Q: The target is a DUF1659 domain-containing protein from Clostridia, with the sequence: MAVANKNSTKLALVLVTGSKEGKATTKTMTLSKIKPSAEDDKIFATAKAIESLLRYPVSSIEKNDNYSLTDM

The starting minibinder is: EEEEEELEEEAKELWKELRKDFRKKLEDAKNPAKAFLKILRKFAKRIGRLVREEYSASSSSSINAALAKLIAKIRIIKNAKDLFEDEEEED

Here is the predicted structure of the unmutated complex.
């Protein structure tokens, strides 16, 4: 029987860095080592605080969870 | 009241200064989480200094209330510090 264990959580901010031929260009900033138990409200507030420090607007705030499967 | 507004404006200017100093570093950082935490540590340290200086210069109750509001306003940023796993697992 396989069990999924949450190993890590990352916060990703998709930054709009400019425009090329009328199409937005983006860069993704990823913050690793977020506690897997972290509350979504606090993660979002942190992302907004980081956005206030950047010169680029954030088009998307994403949470990435990684799981491992083990036999338990 | 006027002293409370002055203290809040100082915190806003400090945040703007930190933003200017760290904007490029944060955007270009190989480890953005570490760069962000460094910014938070500097902000907390400078706010703490500001709080201590204002407290020692005045015994007014309006100053104490302004200090409490200032501390509460930076709490969200300090909560961000608690979101990250400690790198100092080593003793």
């Amino acid at each position: 029987m396989a069990v999924a264990n949450k190993n890590s959580t990352k916060l990703a901010l998709v930054l709009v860095t400019g425009s090329k031929e009328g199409k937005a260009t983006t860069k993704t900033m990823t913050l690793s080592k977020i506690k897997p138990s972290a509350e979504d409200d606090k993660i979002f507030a942190t992302a907004k605080a980081i956005e206030s420090l950047l010169r680029y607007p954030v088009s998307s705030i994403e949470k990435n969870d990684n799981y491992s499967l083990t036999d338990m | 009241e006027e002293e409370e507004e002055e203290l809040e404006e100082e915190a806003k200017e400090l945040w703007k200064e930190l933003r200017k100093d760290f904007r490029k570093k944060l955007e270009d950082a190989k480890n953005p989480a570490k760069a962000f935490l460094k910014i938070l540590r500097k902000f907390a340290k400078r706010i703490g200094r500001l709080v201590r200086e204002e407290y020692s210069a005045s015994s007014s109750s309006s100053i104490n209330a302004a200090l409490a509001k200032l501390i509460a306003k930076i709490r969200i940023i300090k909560n961000a510090k608690d979101l990250f796993e400690d790198e100092e697992e080593e003793d």

A: All the structures and effects here are predictions from models, untested by experiment.

Q: Binder L26, in helix 1, rests against target L53 and L54. Is L26V a predicted upgrade over the starting design?

A: Yes, a large one, and it becomes the current lead. Valine only grazes target M29, while binder F22 now packs against target I50 and L53. In this setting, the smaller side chain may let the ring settle in.

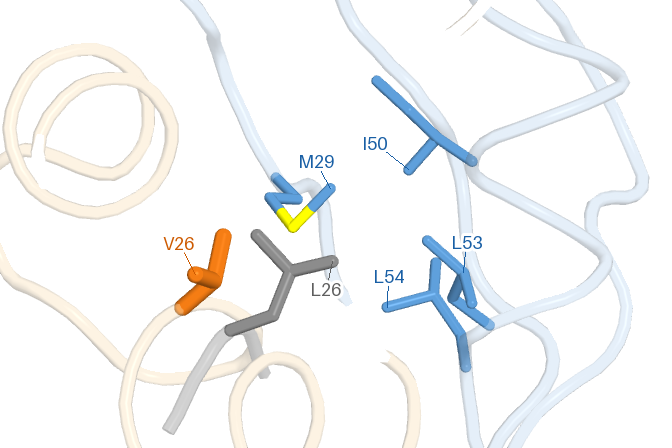
L26V beside target M29, I50, L53 and L54, with the old side chain gray, the new one orange and target residues blue. Only one of the repeated predictions is pictured each time, with dashes for its possible hydrogen bonds; only those that persist from model to model count as bonds in the text.

Q: Binder F22 touches target I50 and L53, and E87, in the tail, forms a salt bridge with target K33. How does F22Y+E87N compare with the current lead?

A: It probably underperforms badly, with no reliable bound structure predicted. Placing a hydroxyl in a hydrophobic patch or losing the charge pair could be responsible.

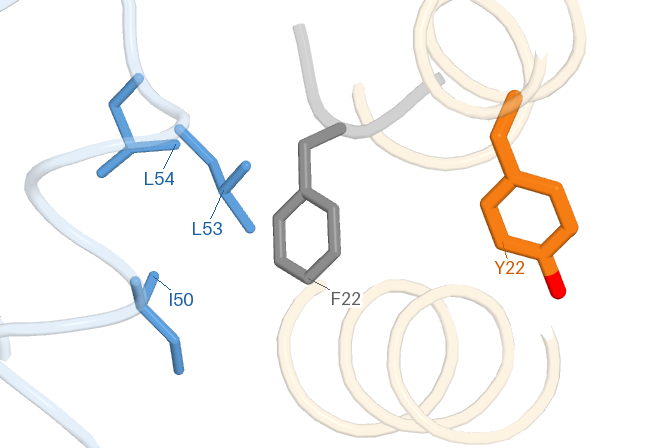
F22Y overlaid on the earlier pose, near target I50, L53 and L54.

Q: Binder A33 in helix 2 touches target L31, and I77 in helix 3 touches target A49, I50 and L53. What's the verdict on A33R+I77L?

A: Favourable: predicted binding improves, and both mutations carry forward. R33 keeps the target L31 contact and hydrogen-bonds to target S32, despite lying against the like-charged target K33. L77 retains target A49 and L53. Arginine's reach along the strand may help, though neither mutation is isolated.

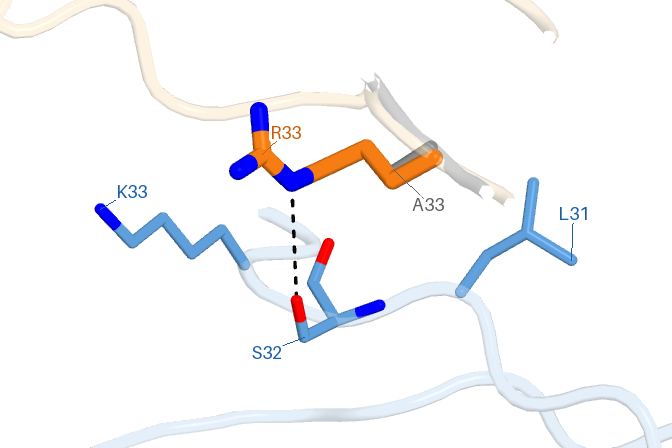
A33R beside target L31, S32 and K33.

Q: Binder L18 grazes target L53, and A80 sits against target T46. Does L18M+A80E bind more tightly than the current lead?

A: No; predicted binding is much weaker. Both positions keep their contacts, but binder P32 and R33 lose some with the target strand. A charged glutamate may fit poorly in alanine's snug space.

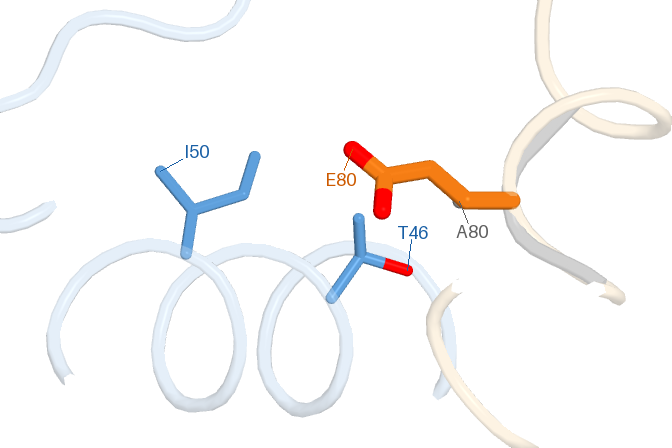
A80E near target T46 and I50.

Q: Binder W15 touches target S52 and L53, while P32 and R33 line the target from M29 to K33. Is W15Y+P32L+R33Q worse?

A: Yes, far worse in the prediction. Y15 gains hydrogen bonds to target S52, but L32 loses target L31, and Q33 lacks arginine's hydrogen bond. Perhaps proline's rigidity helps seat helix 2.

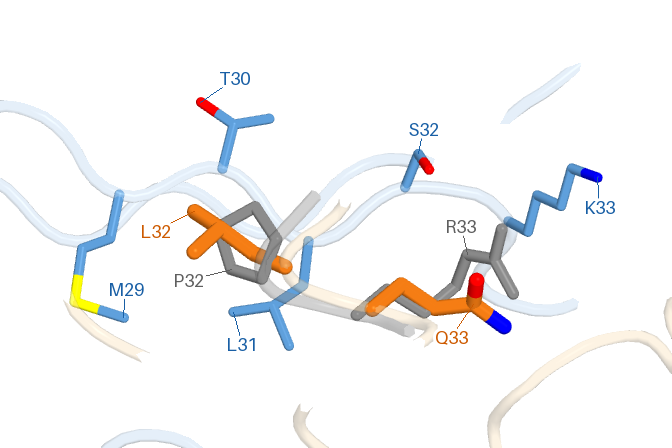
R33Q and P32L along target M29 through K33.

Q: Binder loop residue E27 has a salt bridge and a backbone hydrogen bond with target R55, and F84 touches target L31 and I34. Is E27R+F84L an upgrade?

A: No, it's a large predicted downgrade. R27 hydrogen-bonds to target Y56 but loses R55, and L84 keeps only target I34. The charge reversal probably suits this basic region poorly, and leucine covers less hydrophobic surface.

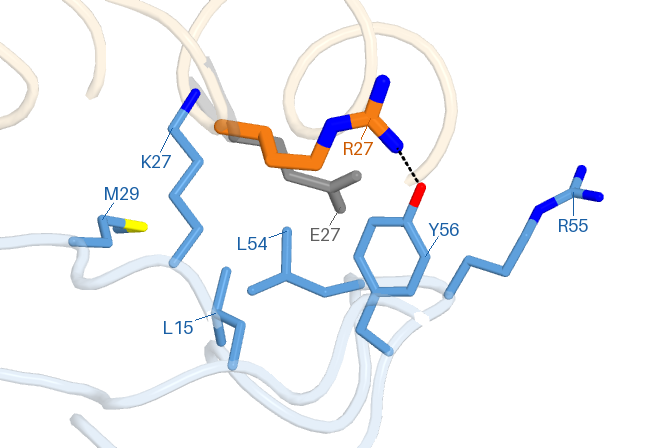
E27R among target K27, M29, R55 and Y56.

Q: Binder R23 hydrogen-bonds to the backbone of target L53 and L54, P32 lies along target M29 to L31, and F84 touches target L31 and I34. How does R23E+P32L+F84M fare?

A: It probably underperforms the current lead by a wide margin. E23 bonds to target R55's backbone instead, L32 loses target T30, and M84 makes only glancing contacts. Losing the aromatic packing is one plausible cause.

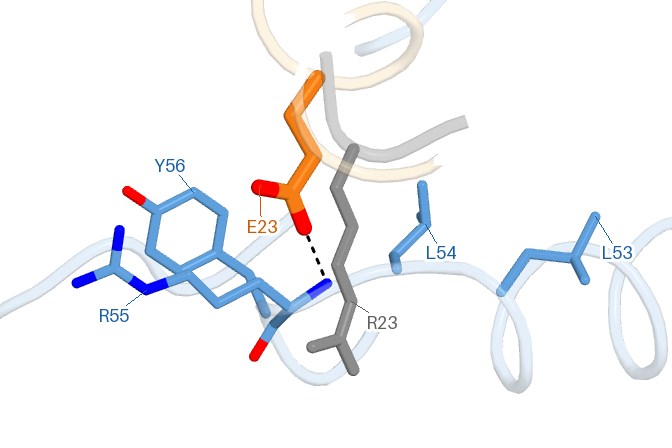
R23E beside target L53 through Y56.

Q: Binder L18 grazes target L53, E27 contacts target M29 and L54 to Y56, and E85 pairs backbones with target K33. What's the verdict on L18F+E27D+E85Y?

A: Unfavourable, with much weaker predicted binding. F18 packs against target L53, and Y85 keeps the pairing while reaching target P36. D27 retains the salt bridge but loses glutamate's packing, so length may matter alongside charge.

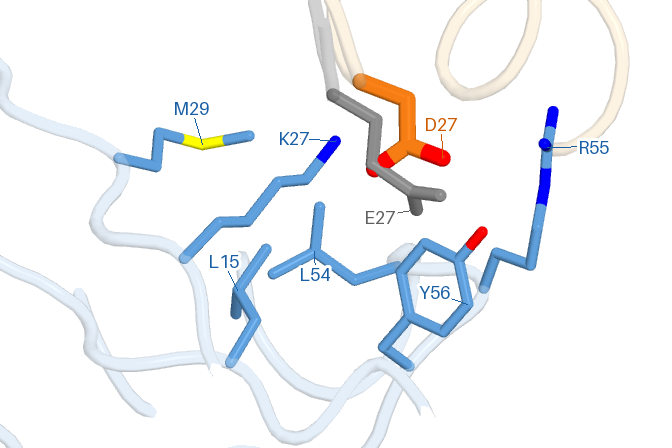
E27D among target K27, M29, L54, R55 and Y56.

Q: Binder W15 lies against target S52 and L53, while N79 in helix 3 has no lasting contact. Does W15Q+N79D bind more tightly?

A: No, predicted binding is essentially unchanged, so the current lead stays. Q15 only brushes target L53, and D79 remains uninvolved. Binder L18 now packs against that leucine, possibly compensating.

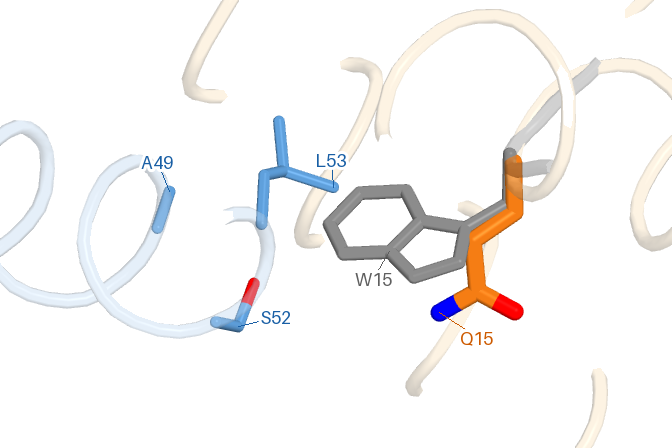
W15Q near target A49, S52 and L53.

Q: Binder I76 touches target A45 and A49, and W15 still covers target S52 and L53. Is W15Q+I76T worse?

A: No, it is predicted to be equivalent. T76 keeps both alanine contacts, and Q15 again grazes target L53. Neither position seems to need its original bulk.

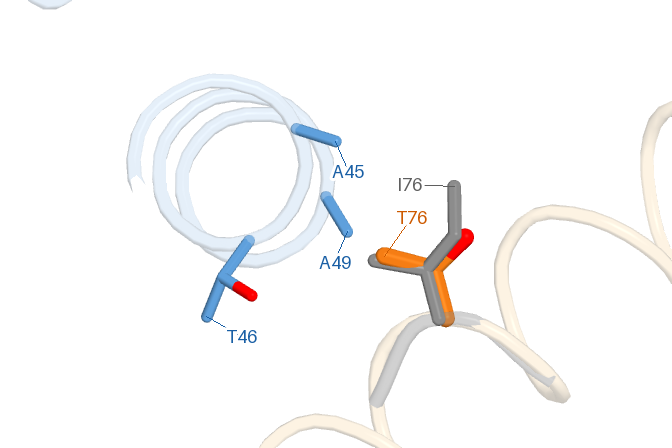
I76T beside target A45, T46 and A49.

Q: Binder F22 and F36 share target I50 and touch target L53 and L31 respectively, while E85 pairs with target K33. Is F22D+F36L+E85D an upgrade?

A: No, it's a steep predicted downgrade, yielding no dependable complex. Putting aspartate against hydrophobic residues is the likeliest culprit, though the other mutations may contribute.

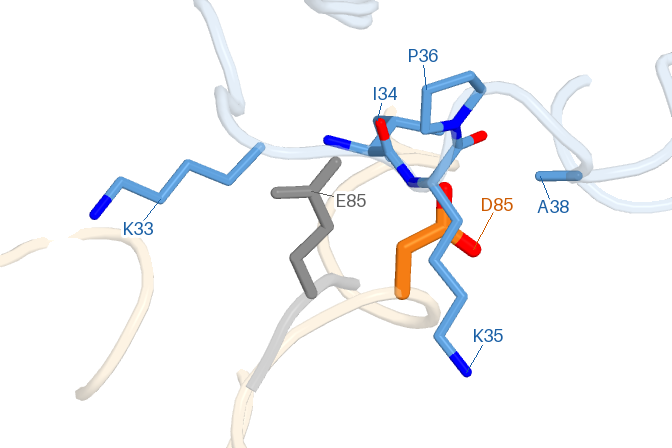
E85D overlaid on the earlier pose, near target K33, I34, K35 and P36.

Q: Binder V26 now touches target M29. How does restoring leucine, V26L, affect the current lead?

A: It probably underperforms by a lot. Leucine also reaches target L53 and L54, but binder F22 loses target I50 and binder R23 loses its hydrogen bonds to the target backbone. With these neighbours, the extra bulk seems to displace better contacts.

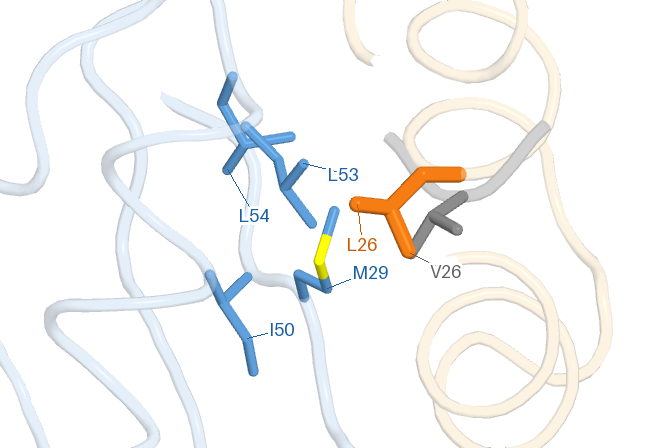
V26L beside target M29, I50, L53 and L54.

Q: Binder L83, ending helix 3, packs against target K42 and I43, and F22 against target I50 and L53. What's the verdict on F22Y+L83Y?

A: Unfavourable: predicted binding falls sharply. Y22 adds target L54, while Y83 hydrogen-bonds to target K42's backbone and T46 but loses I43. Polar gains may not repay disturbed hydrophobic packing.

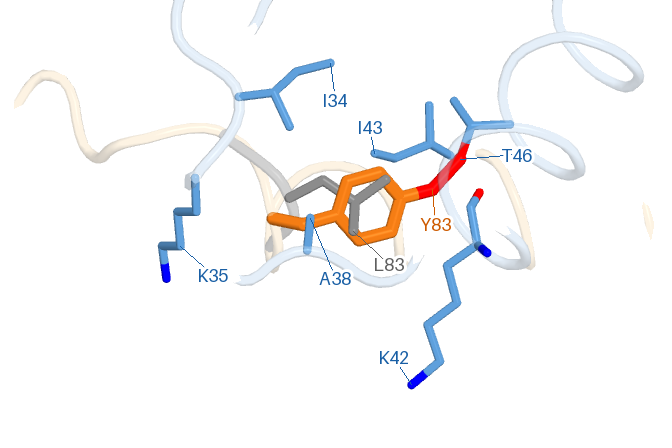
L83Y among target A38, K42, I43 and T46.

Q: Binder I71, in helix 3, makes no persistent target contact. Does I71V bind more tightly?

A: No, predicted binding is about the same. Valine also stays clear of the target, which probably explains the tolerance.

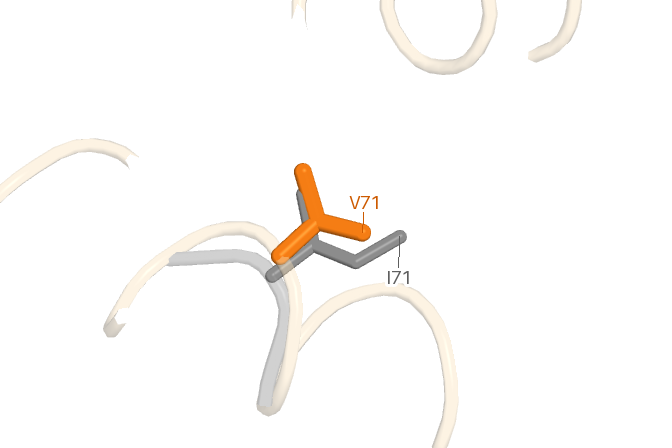
I71V, with no target residue close enough to draw.

Q: Binder R33 contacts target L31 to K33, and L83 touches target K42 and I43. Is R33A+L83A worse?

A: Yes, it is predicted to be much worse. A33 touches only target L31, and A83 loses target I43 while keeping its backbone bond to target K35. Shortening both side chains probably gives up too much contact.

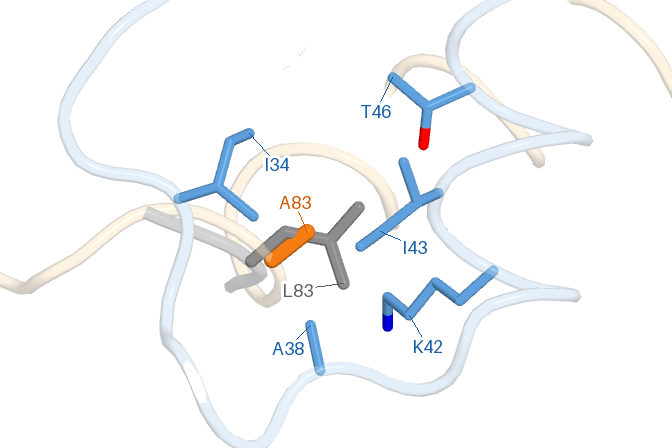
L83A among target I34, K42, I43 and T46.

Q: Binder F36 touches target L31 and I50, I76 touches target A45 and A49, and L77 touches target A49 and L53. Is F36L+I76V+L77F an upgrade?

A: No, it's a predicted sideways move. L36 loses target L31, V76 adds target T46, and F77 adds target I50. The new ring may offset the lost one.

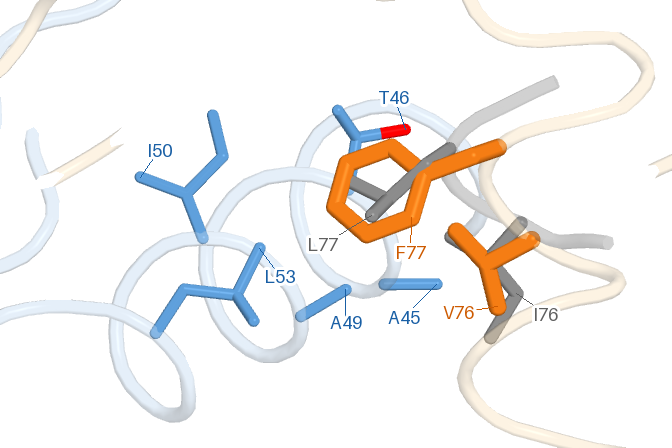
L77F and I76V against target A45, T46, A49, I50 and L53.

Q: With binder F22 on target I50 and L53, and L83 on target K42 and I43, how does F22Y+L83F compare?

A: It probably underperforms severely; no trustworthy binding arrangement emerges. Every F22Y design has fared poorly, which casts suspicion on the hydroxyl, but each had a second mutation, and a ring may also crowd position 83.

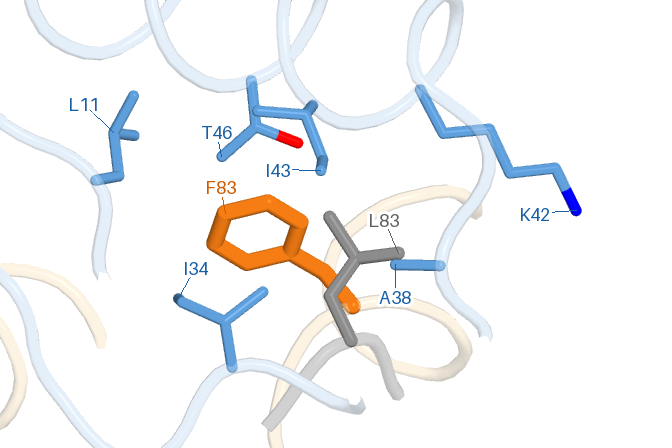
L83F overlaid on the earlier pose, near target I34, K42, I43 and T46.

Q: In binder helix 1, W15 touches target S52 and L53, R23 bonds to the backbone of target L53 and L54, and V26 touches target M29. What's the verdict on W15E+R23N+V26L?

A: Favourable: predicted binding improves, making this the current lead. E15 barely reaches target L53, N23 hydrogen-bonds to the backbone of target L53 and R55, and binder E27 gains a salt bridge with target K27. L26 touches just target M29. Since V26L alone hurt, its new neighbours, perhaps the shorter asparagine, seem to accommodate it.

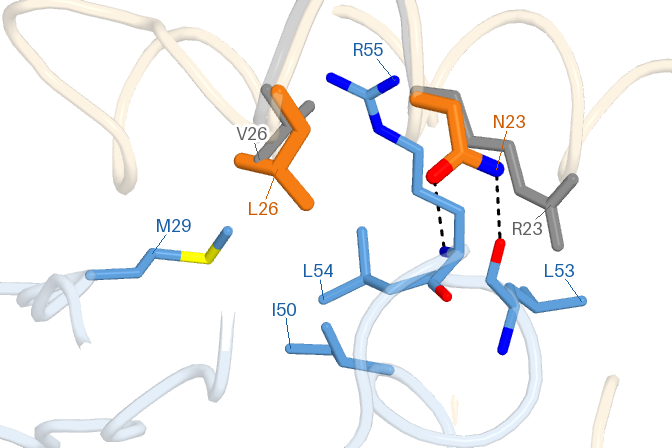
R23N and V26L near target M29, L53, L54 and R55.

Q: Binder E15 grazes target L53, while F22 and F36 cover target L31, I50 and L53. Does E15K+F22H+F36Y bind more tightly?

A: No; binding is predicted to be far weaker, with no convincing complex. Making both rings more polar probably suits this hydrophobic patch poorly, though E15K's share is unknown.

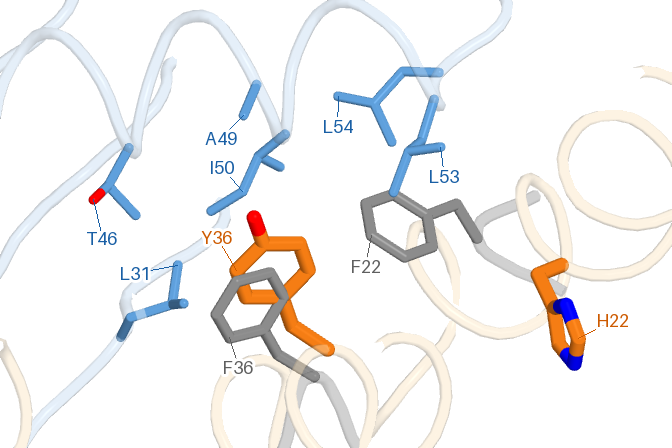
F36Y and F22H overlaid on the earlier pose, near target L31, I50, L53 and L54.

Q: Which design is best overall?

A: The one carrying W15E+R23N+A33R+I77L relative to the start, with leucine back at 26. It is predicted to bind far better than the starting design, through a confidently modelled interface. Its sequence is: EEEEEELEEEAKELEKELRKDFNKKLEDAKNPRKAFLKILRKFAKRIGRLVREEYSASSSSSINAALAKLIAKIRILKNAKDLFEDEEEED

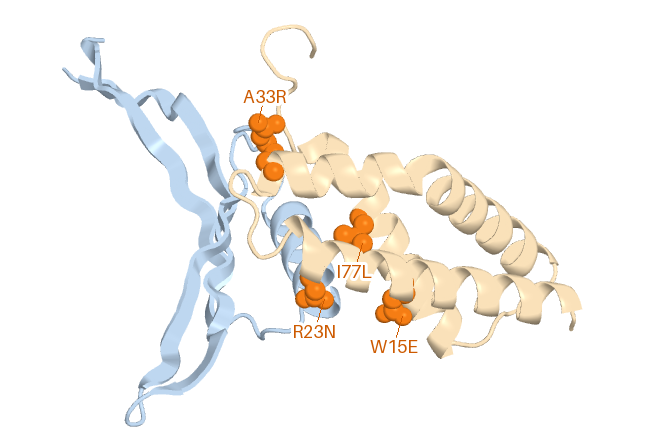
The final complex, target pale blue and binder pale orange, with side chains that differ from the start as orange spheres.

Q: What does this target want from a binder?

A: The predictions favour a hydrophobic centre: binder F22 and F36 over target L31, I50 and L53, with L83 against target I43 and F84 against target I34. Small A80 and nonpolar 77 suit the target helix, while P32 and long R33 suit its strand.

Around that, they favour a hydrogen-bond donor at binder 23 for the target backbone, glutamate at 27 for target K27 and R55, and backbone bonds from binder 83 and 85 to target K35 and K33. Binder positions 15, 71, 76 and 79 tolerate some change, and the best size at 26 depends on its neighbours.

They disfavour polar replacements at binder 22, charge at 80, rings or alanine at 83, and replacing E27, P32 or F84, although these warnings all come from combined mutations.